Scientist: The target is a STAS domain-containing protein from Hymenobacter, with this sequence: MPAQTLTIQFGGPPTNQGISVRGTCTTAEEAQCLQEALAKAIARGSDTLWVDCQQLRSVSYVGQQAIFQAEQQARLAHLIIYWCGMSSALIQELSATGLYLLLRSLPATRYQGPESVRQGRATVFEC

The starting minibinder is: SKEKYLKKLKKARKAIKRRLARAGGSGSSEAQKEIIELMQELLNYLEEEIEEEEEKLKAAAKKN

Predicted starting complex, target first:
């Protein structure tokens, strides 16, 4: 499949926000969308951001830069991002550059953000 | 703890340096060059972060 539509959903209060990222993040436009969604949540939140990655299949170089920028912004804001449910293939992709080493990765079962986000019953982030 | 965080950063720095050494070589593909650039950006970030955290620990020890 040459394209799997990137879909981002978000929800929850500033003290317990969640984002789900589904599909692939391959193009510059998709990476910018991901960066904007993460940046907005980080700016709104106070302590943690929960990211559900269970349906995130692949993240190219530009998408990895968006993830890296989000981690830098979160550090400046004293906010912790938890990346939950990454597949082994995605972990391998992020490990090839070393980006995975900077991430707090958890199994899907340890996701503590809003369930509506994880279940796909949350607001779609419009790019 | 701050000492635990610093240890994690140094471990990541070492691992990324190893990845850069394995990826090296002129004539790399365009995709490989982009990956190398990202690894260099990550390494630069880690070097700055490690330096900053070491200064915090040095300052805290001096105050005690």
């Amino acid at each position: 499949m040459p394209a799997q539509t990137l879909t981002i959903q978000f929800g929850g209060p500033p003290t317990n926000q969640g984002i789900s990222v589904r599909g692939t993040c391959t193009t510059a436009e998709e990476a910018q969308c991901l960066q904007e969604a993460l940046a907005k949540a980080i700016a709104r939140g106070s302590d943690t951001l929960w990211v559900d990655c269970q349906q995130l299949r692949s993240v190219s170089y530009v998408g990895q830069q968006a993830i890296f920028q989000a981690e830098q912004q979160a550090r400046l804001a004293h906010l912790i991002i938890y990346w939950c449910g990454m597949s082994s293939a995605l972990i391998q992709e992020l490990s090839a550059t070393g980006l995975y080493l900077l991430l707090r990765s958890l199994p899907a079962t340890r996701y503590q953000g809003p369930e509506s986000v994880r279940q796909g019953r949350a607001t779609v982030f419009e790019c | 703890s701050k000492e635990k965080y610093l240890k994690k950063l140094k471990k990541a720095r070492k691992a990324i340096k190893r990845r850069l050494a394995r990826a090296g070589g002129s004539g790399s593909s365009e995709a490989q060059k982009e990956i190398i650039e990202l690894m260099q950006e990550l390494l630069n970030y880690l070097e700055e972060e490690i330096e900053e955290e070491e200064e915090k620990l040095k300052a805290a020890a001096k105050k005690n």

Colleague: Every structure and every effect on binding here is a computational prediction rather than a measurement.

Scientist: In the binder's second helix, Y45 rests against the target's F68, Q72, R75 and L102. Might Y45→W make this a weaker binder in the predictions?

Colleague: Not weaker, just about equivalent as modelled. Tryptophan keeps target F68 and L102 but loses Q72 and R75, so the larger ring seems to offer no net gain here. Tyrosine stays.

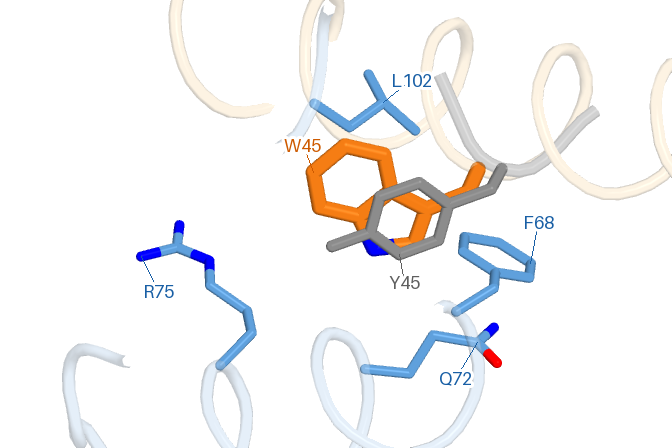
Y45→W, with the old side chain gray, the new one orange, and target F68, Q72, R75 and L102 blue. Dashes in these pictures mark polar contacts in a single prediction; the description keeps to bonds found in a majority of the models.

Scientist: Binder E41, in the same helix, hydrogen-bonds to target Q65. Is E41→R tolerated without loss of predicted affinity?

Colleague: Yes, with computed affinity essentially unchanged. Arginine only grazes target Q65 and F68, which suggests the hydrogen bond contributes little. The substitution isn't kept.

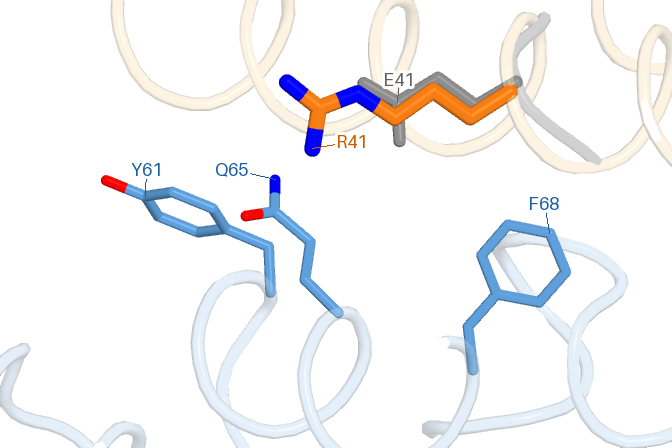
E41→R beside target Y61, Q65 and F68.

Scientist: In the binder's first helix, A12 sits against target L101. Would A12→R be predicted to mature affinity?

Colleague: No, predicted affinity stays about flat. Arginine keeps that contact and hydrogen-bonds to the backbone of target L101, but the cost of ordering a flexible side chain may offset this. Alanine remains.

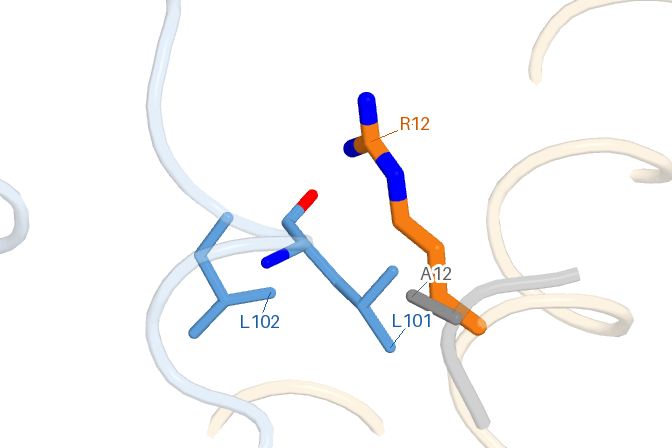
A12→R beside target L101 and L102.

Scientist: L42, in the binder's second helix, nestles among target F68, G98, L99 and L102. Does the L42→M variant lose predicted affinity?

Colleague: No, it gains affinity in the model. Methionine holds those contacts and also reaches target T97. Its longer, unbranched chain probably fits this largely hydrophobic patch better. This variant becomes the current lead.

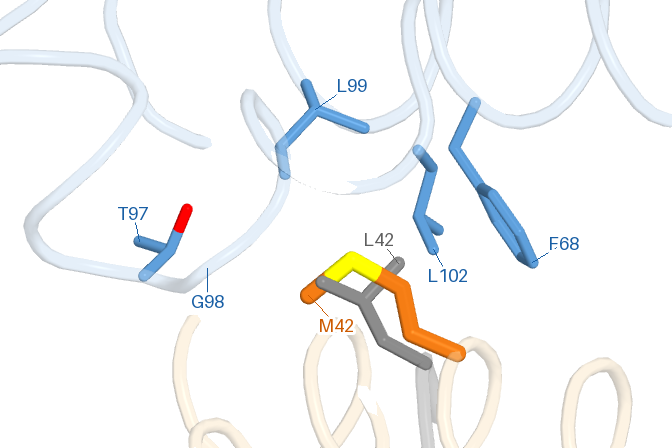
L42→M among target F68, T97, G98, L99 and L102.

Scientist: Binder I16, in the first helix, lies against target G98. Can you tell me whether I16→K weakens modelled binding?

Colleague: Yes, predicted binding is far weaker, and the model cannot place the binder reliably. Glycine leaves the target's backbone open to close packing, and a charged lysine probably suits that snug spot poorly. Isoleucine stays.

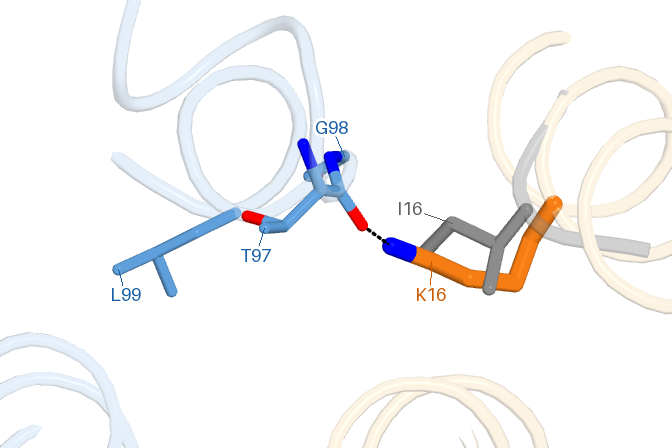
I16→K with target T97, G98 and L99.

Scientist: A turn along, binder R19 hydrogen-bonds to the backbone of target S95. Is R19→A tolerated without a computed loss of affinity?

Colleague: No, predicted affinity falls, so arginine is retained. Alanine cannot make that bond and merely brushes target A96, while binder E49 loses its packing against target R75. The missing backbone bond is a plausible cause.

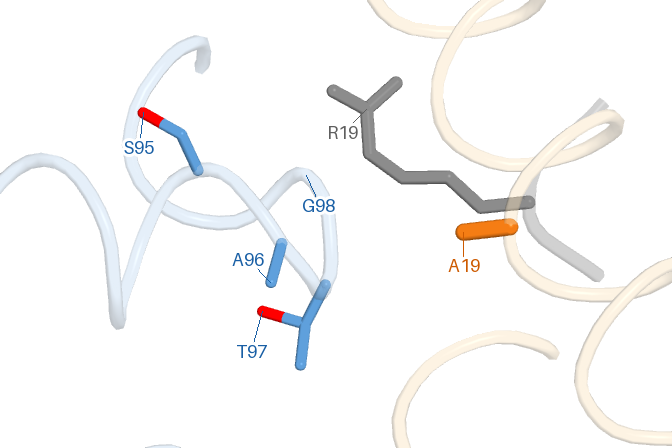
R19→A near target S95, A96, T97 and G98.

Scientist: Would R19→Y, replacing that same partner of target S95, count as affinity-maturing in the model?

Colleague: No, it sharply erodes predicted affinity and is dropped. No trustworthy bound arrangement emerges. Tyrosine can donate a hydrogen bond, but its rigid ring probably cannot follow arginine's path to the backbone.

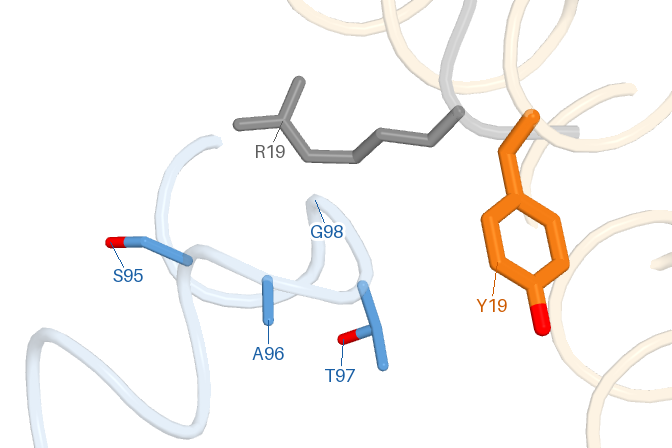
R19→Y with target S95, A96, T97 and G98.

Scientist: I16→L reshapes the binder side chain resting on target G98. Is that variant expected to lose affinity?

Colleague: No, computed affinity is roughly preserved. Leucine lightly touches target T97, G98 and L101. Binder E34 gains a backbone hydrogen bond with target Y61, while binder L38 and M42 lose target T97. A similarly sized hydrophobic residue seems acceptable, though the current lead keeps isoleucine.

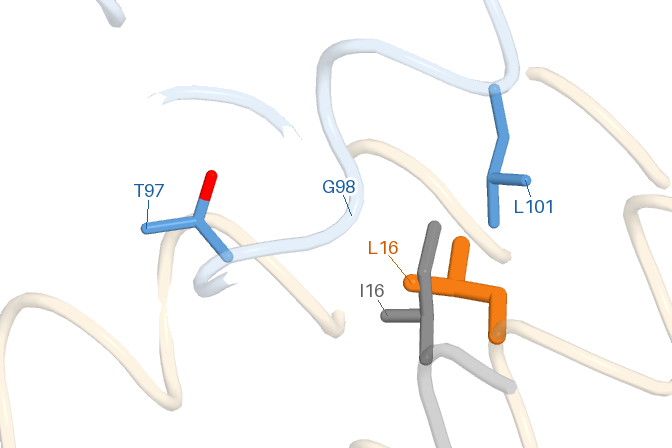
I16→L beside target T97, G98 and L101.

Scientist: In the current lead, A12 only skims target L101 and L102. I wonder whether A12→L gives a weaker predicted binder.

Colleague: Yes, a weaker one as modelled, so alanine stays. Leucine settles against target L101, and binder R19 picks up target G98. These added contacts don't explain the decline.

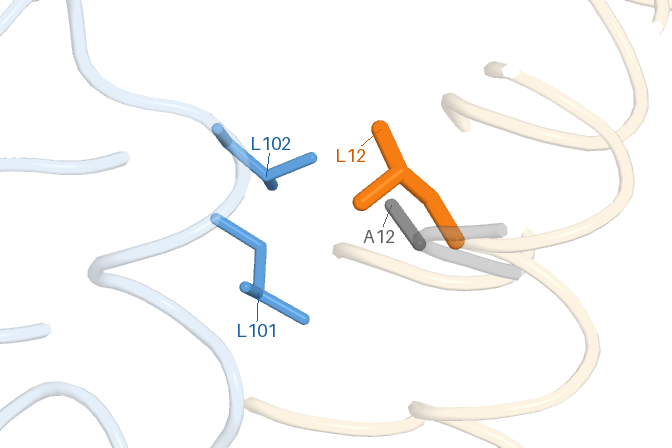
A12→L beside target L101 and L102.

Scientist: Binder M42 contacts target F68, T97, G98, L99 and L102. Can the design take M42→G without losing predicted affinity?

Colleague: No, the computed loss is large, and the binder's placement becomes uncertain. Removing the side chain probably leaves a hollow in the hydrophobic centre of the interface, and glycine may also loosen the helix. Methionine stays.

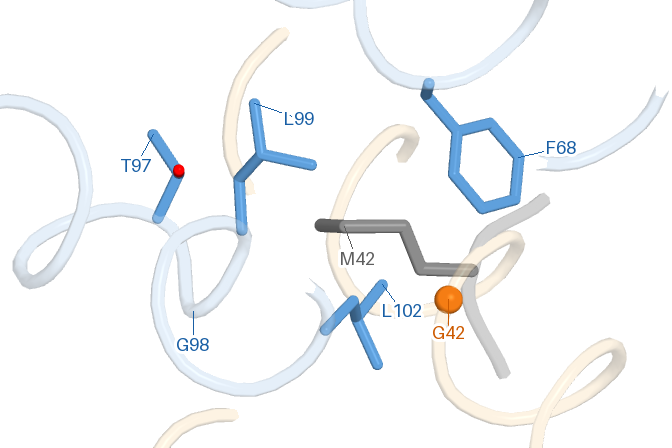
M42→G with target F68, T97, G98, L99 and L102.

Scientist: Back at the binder's contact with target G98, would I16→T be expected to mature affinity?

Colleague: No, predicted affinity erodes badly, and the variant is set aside. Threonine finds no lasting target contact. Binder M39 and M42 lose target T97, although binder R19 gains target A96. Threonine branches like isoleucine, but is probably too small and polar to replace it.

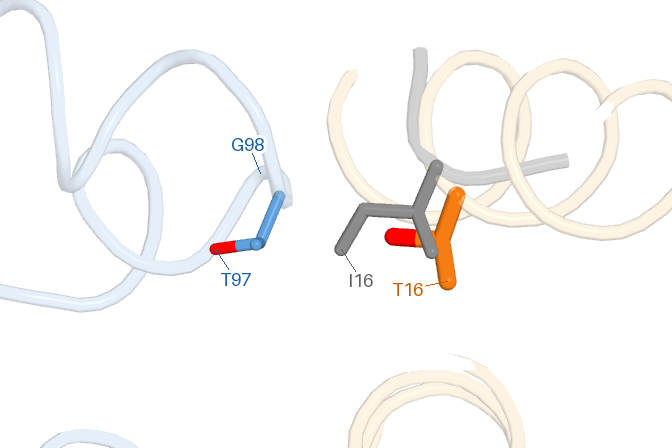
I16→T near target T97 and G98.

Scientist: With M42 in place, binder Y45 leans on target F68 and Q72. Does Y45→W lose modelled affinity in this background?

Colleague: No, it gains predicted affinity and joins M42 in the current lead. Tryptophan covers target F68, Q72 and R75, and binder Y5 also gains packing against that arginine. The same substitution is neutral in the starting design, so methionine, a helical turn away, may help the broad ring settle.

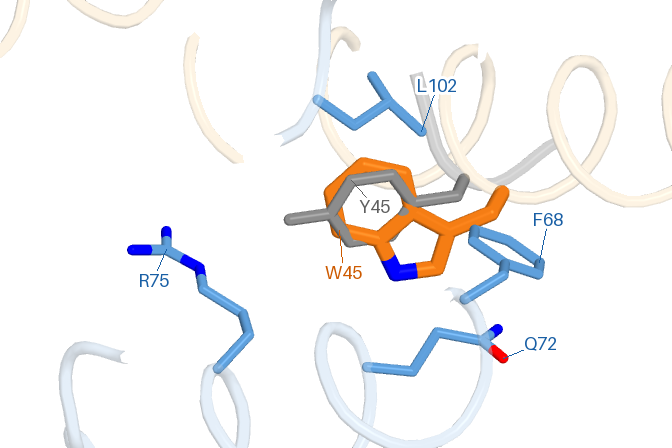
Y45→W beside target F68, Q72, R75 and L102.

Scientist: I16→D puts an acid where the binder meets target G98. Might that weaken predicted binding?

Colleague: Yes, modelled binding is far weaker, with no dependable docking arrangement. Aspartate would probably have to shed water and bury its charge near backbone carbonyls, which is costly. Isoleucine is retained.

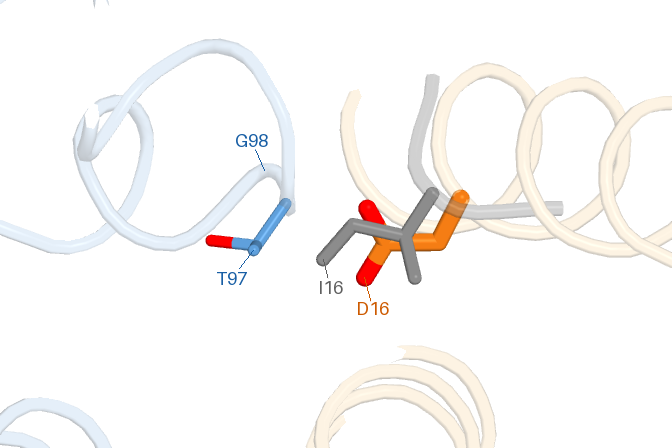
I16→D with target T97 and G98.

Scientist: L38, in the binder's second helix, touches target Q64, Q65 and T97. Is L38→I tolerated with computed affinity intact?

Colleague: No, predicted affinity drops steeply, so leucine stays. Isoleucine keeps both glutamines but loses target T97, while binder R19 gains a hydrogen bond to the backbone of target A96. Branching closer to the main chain may stop isoleucine from spanning this site.

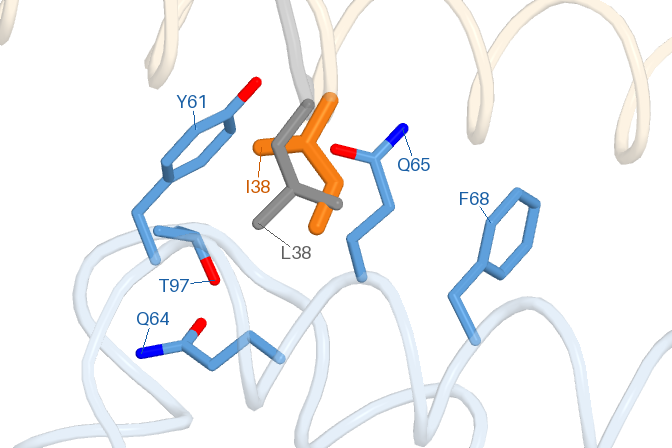
L38→I among target Y61, Q64, Q65, F68 and T97.

Scientist: Binder R19 now lies along target T97 and bonds to the backbone of target S95. Would the model rate R19→W as affinity-maturing?

Colleague: No, it severely erodes computed affinity and isn't kept. Tryptophan only grazes target A96, binder I16 loses target G98, and binder M42 loses target T97. Alongside alanine and tyrosine, this suggests the position needs arginine's flexible reach and hydrogen-bond donors.

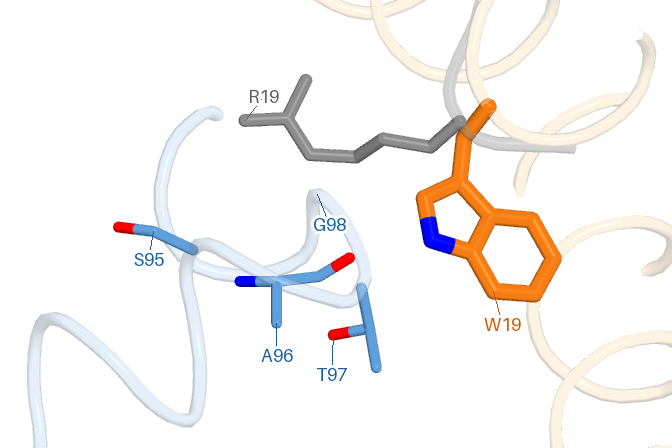
R19→W near target S95, A96, T97 and G98.

Scientist: I35, in the binder's second helix, rests on target Y61. Does the I35→K variant give up predicted affinity?

Colleague: No, modelled affinity rises, and K35 enters the current lead. Lysine keeps target Y61 and reaches T97, while binder E34 gains target V62. Its long hydrocarbon stem probably does the packing, leaving the charged tip free to face water.

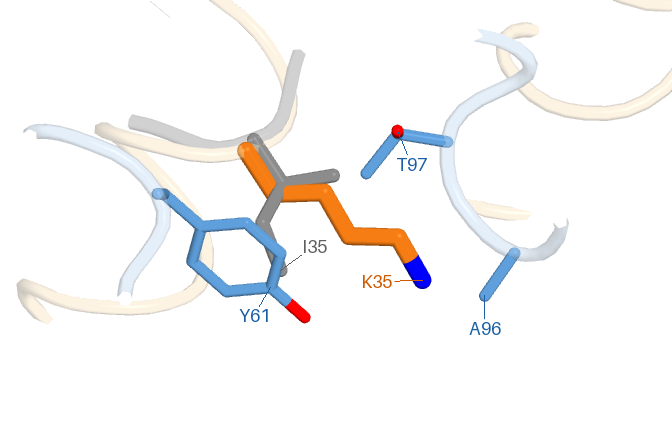
I35→K beside target Y61, A96 and T97.

Scientist: Further along that helix, binder L46 meets target L102. Could you tell me if L46→H makes a weaker binder in the model?

Colleague: Yes, it is predicted to be much weaker, so leucine remains. Histidine still touches target L102, but binder I16 loses target G98. Binder Y5 gains a hydrogen bond to target R75, binder E41 meets target F68, and binder K56 no longer sits near the like-charged R75. Those shifts don't clearly explain the loss; a polar ring may simply suit this hydrophobic spot poorly.

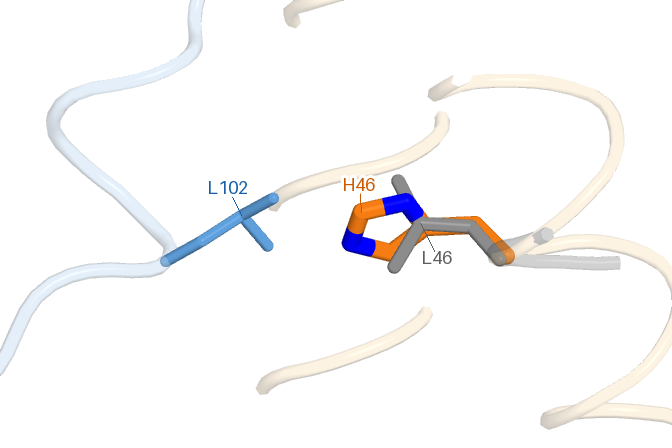
L46→H beside target L102.

Scientist: A59, near the end of the binder's second helix, has no consistent target contact. Is A59→L tolerated without loss of expected affinity?

Colleague: Yes, predicted affinity is about the same. Leucine doesn't engage the target either, presumably because it lies outside the interface. Alanine stays.

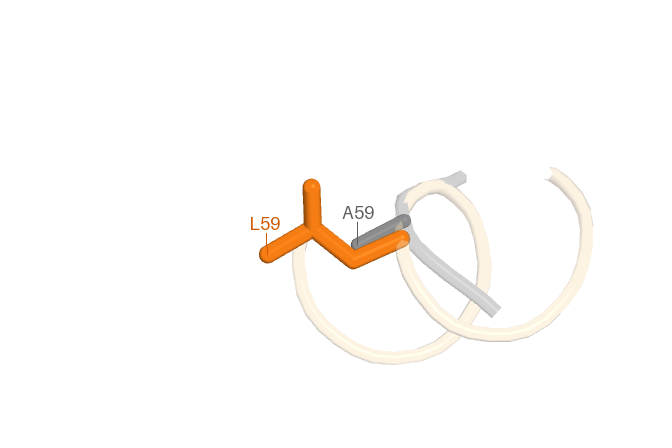
A59→L, with no target residue close enough to draw.

Scientist: Binder E41 still hydrogen-bonds to target Q65. Would E41→N mature the computed affinity?

Colleague: No, predicted affinity stays roughly level. Asparagine also bonds to target Q65. With arginine tolerated too, the negative charge appears unnecessary, but the current lead keeps glutamate.

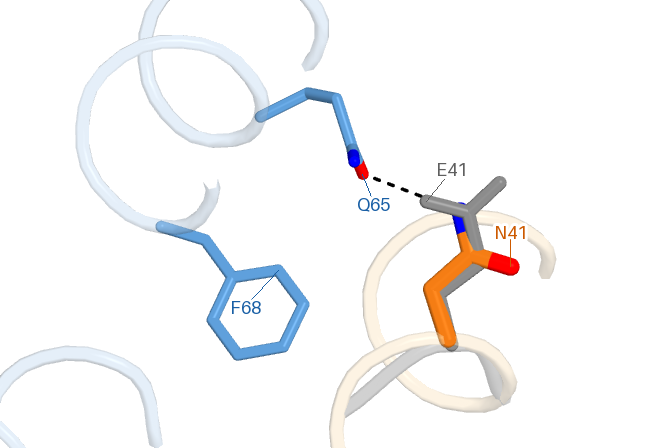
E41→N beside target Q65 and F68.

Scientist: Which design comes out best overall?

Colleague: The one carrying I35→K/L42→M/Y45→W. It is predicted to bind far better than the starting design, and its interface is modelled with confidence. Its sequence is: SKEKYLKKLKKARKAIKRRLARAGGSGSSEAQKEKIELMQEMLNWLEEEIEEEEEKLKAAAKKN

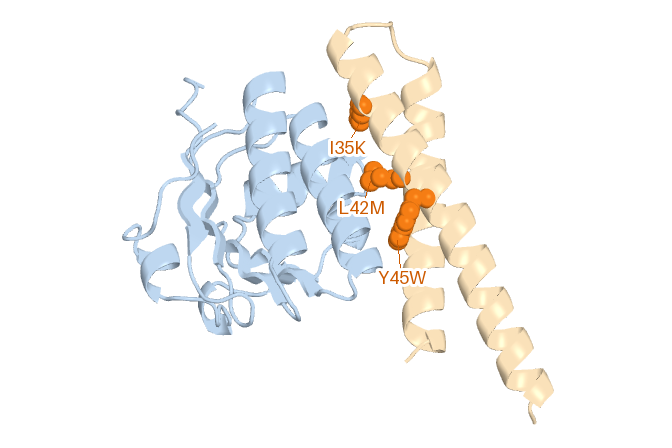
The whole final complex, with the target pale blue, the binder pale orange, and the side chains changed by I35→K/L42→M/Y45→W as orange spheres.

Scientist: What does this target want from a binder?

Colleague: The predictions favor a closely fitted hydrophobic centre on the binder's second helix. A flexible methionine at 42 meets target F68, T97, L99 and L102, and with it present, tryptophan at 45 is preferred over tyrosine against target F68 and Q72. Leucine suits binder position 38, spanning target Q64, Q65 and T97, and also position 46, against target L102. A long lysine at binder position 35 links target Y61 and T97.

On the binder's first helix, they favor isoleucine or leucine at 16, over target G98, and arginine at 19, bonding to the backbone of target S95 and A96. At the edge, binder E49 and E53 form salt bridges with target R75, though no variant tests their worth. Binder position 41 accepts the polar alternatives tried, and position 12 accepts alanine or arginine.

Scientist: And what should a design avoid?

Colleague: In the binder, the predictions disfavor charged or small polar residues at 16, alanine or aromatic rings at 19, glycine at 42, histidine at 46 and leucine at 12. They also disfavor isoleucine at 38, where the side chain's shape seems to matter as well as its hydrophobicity.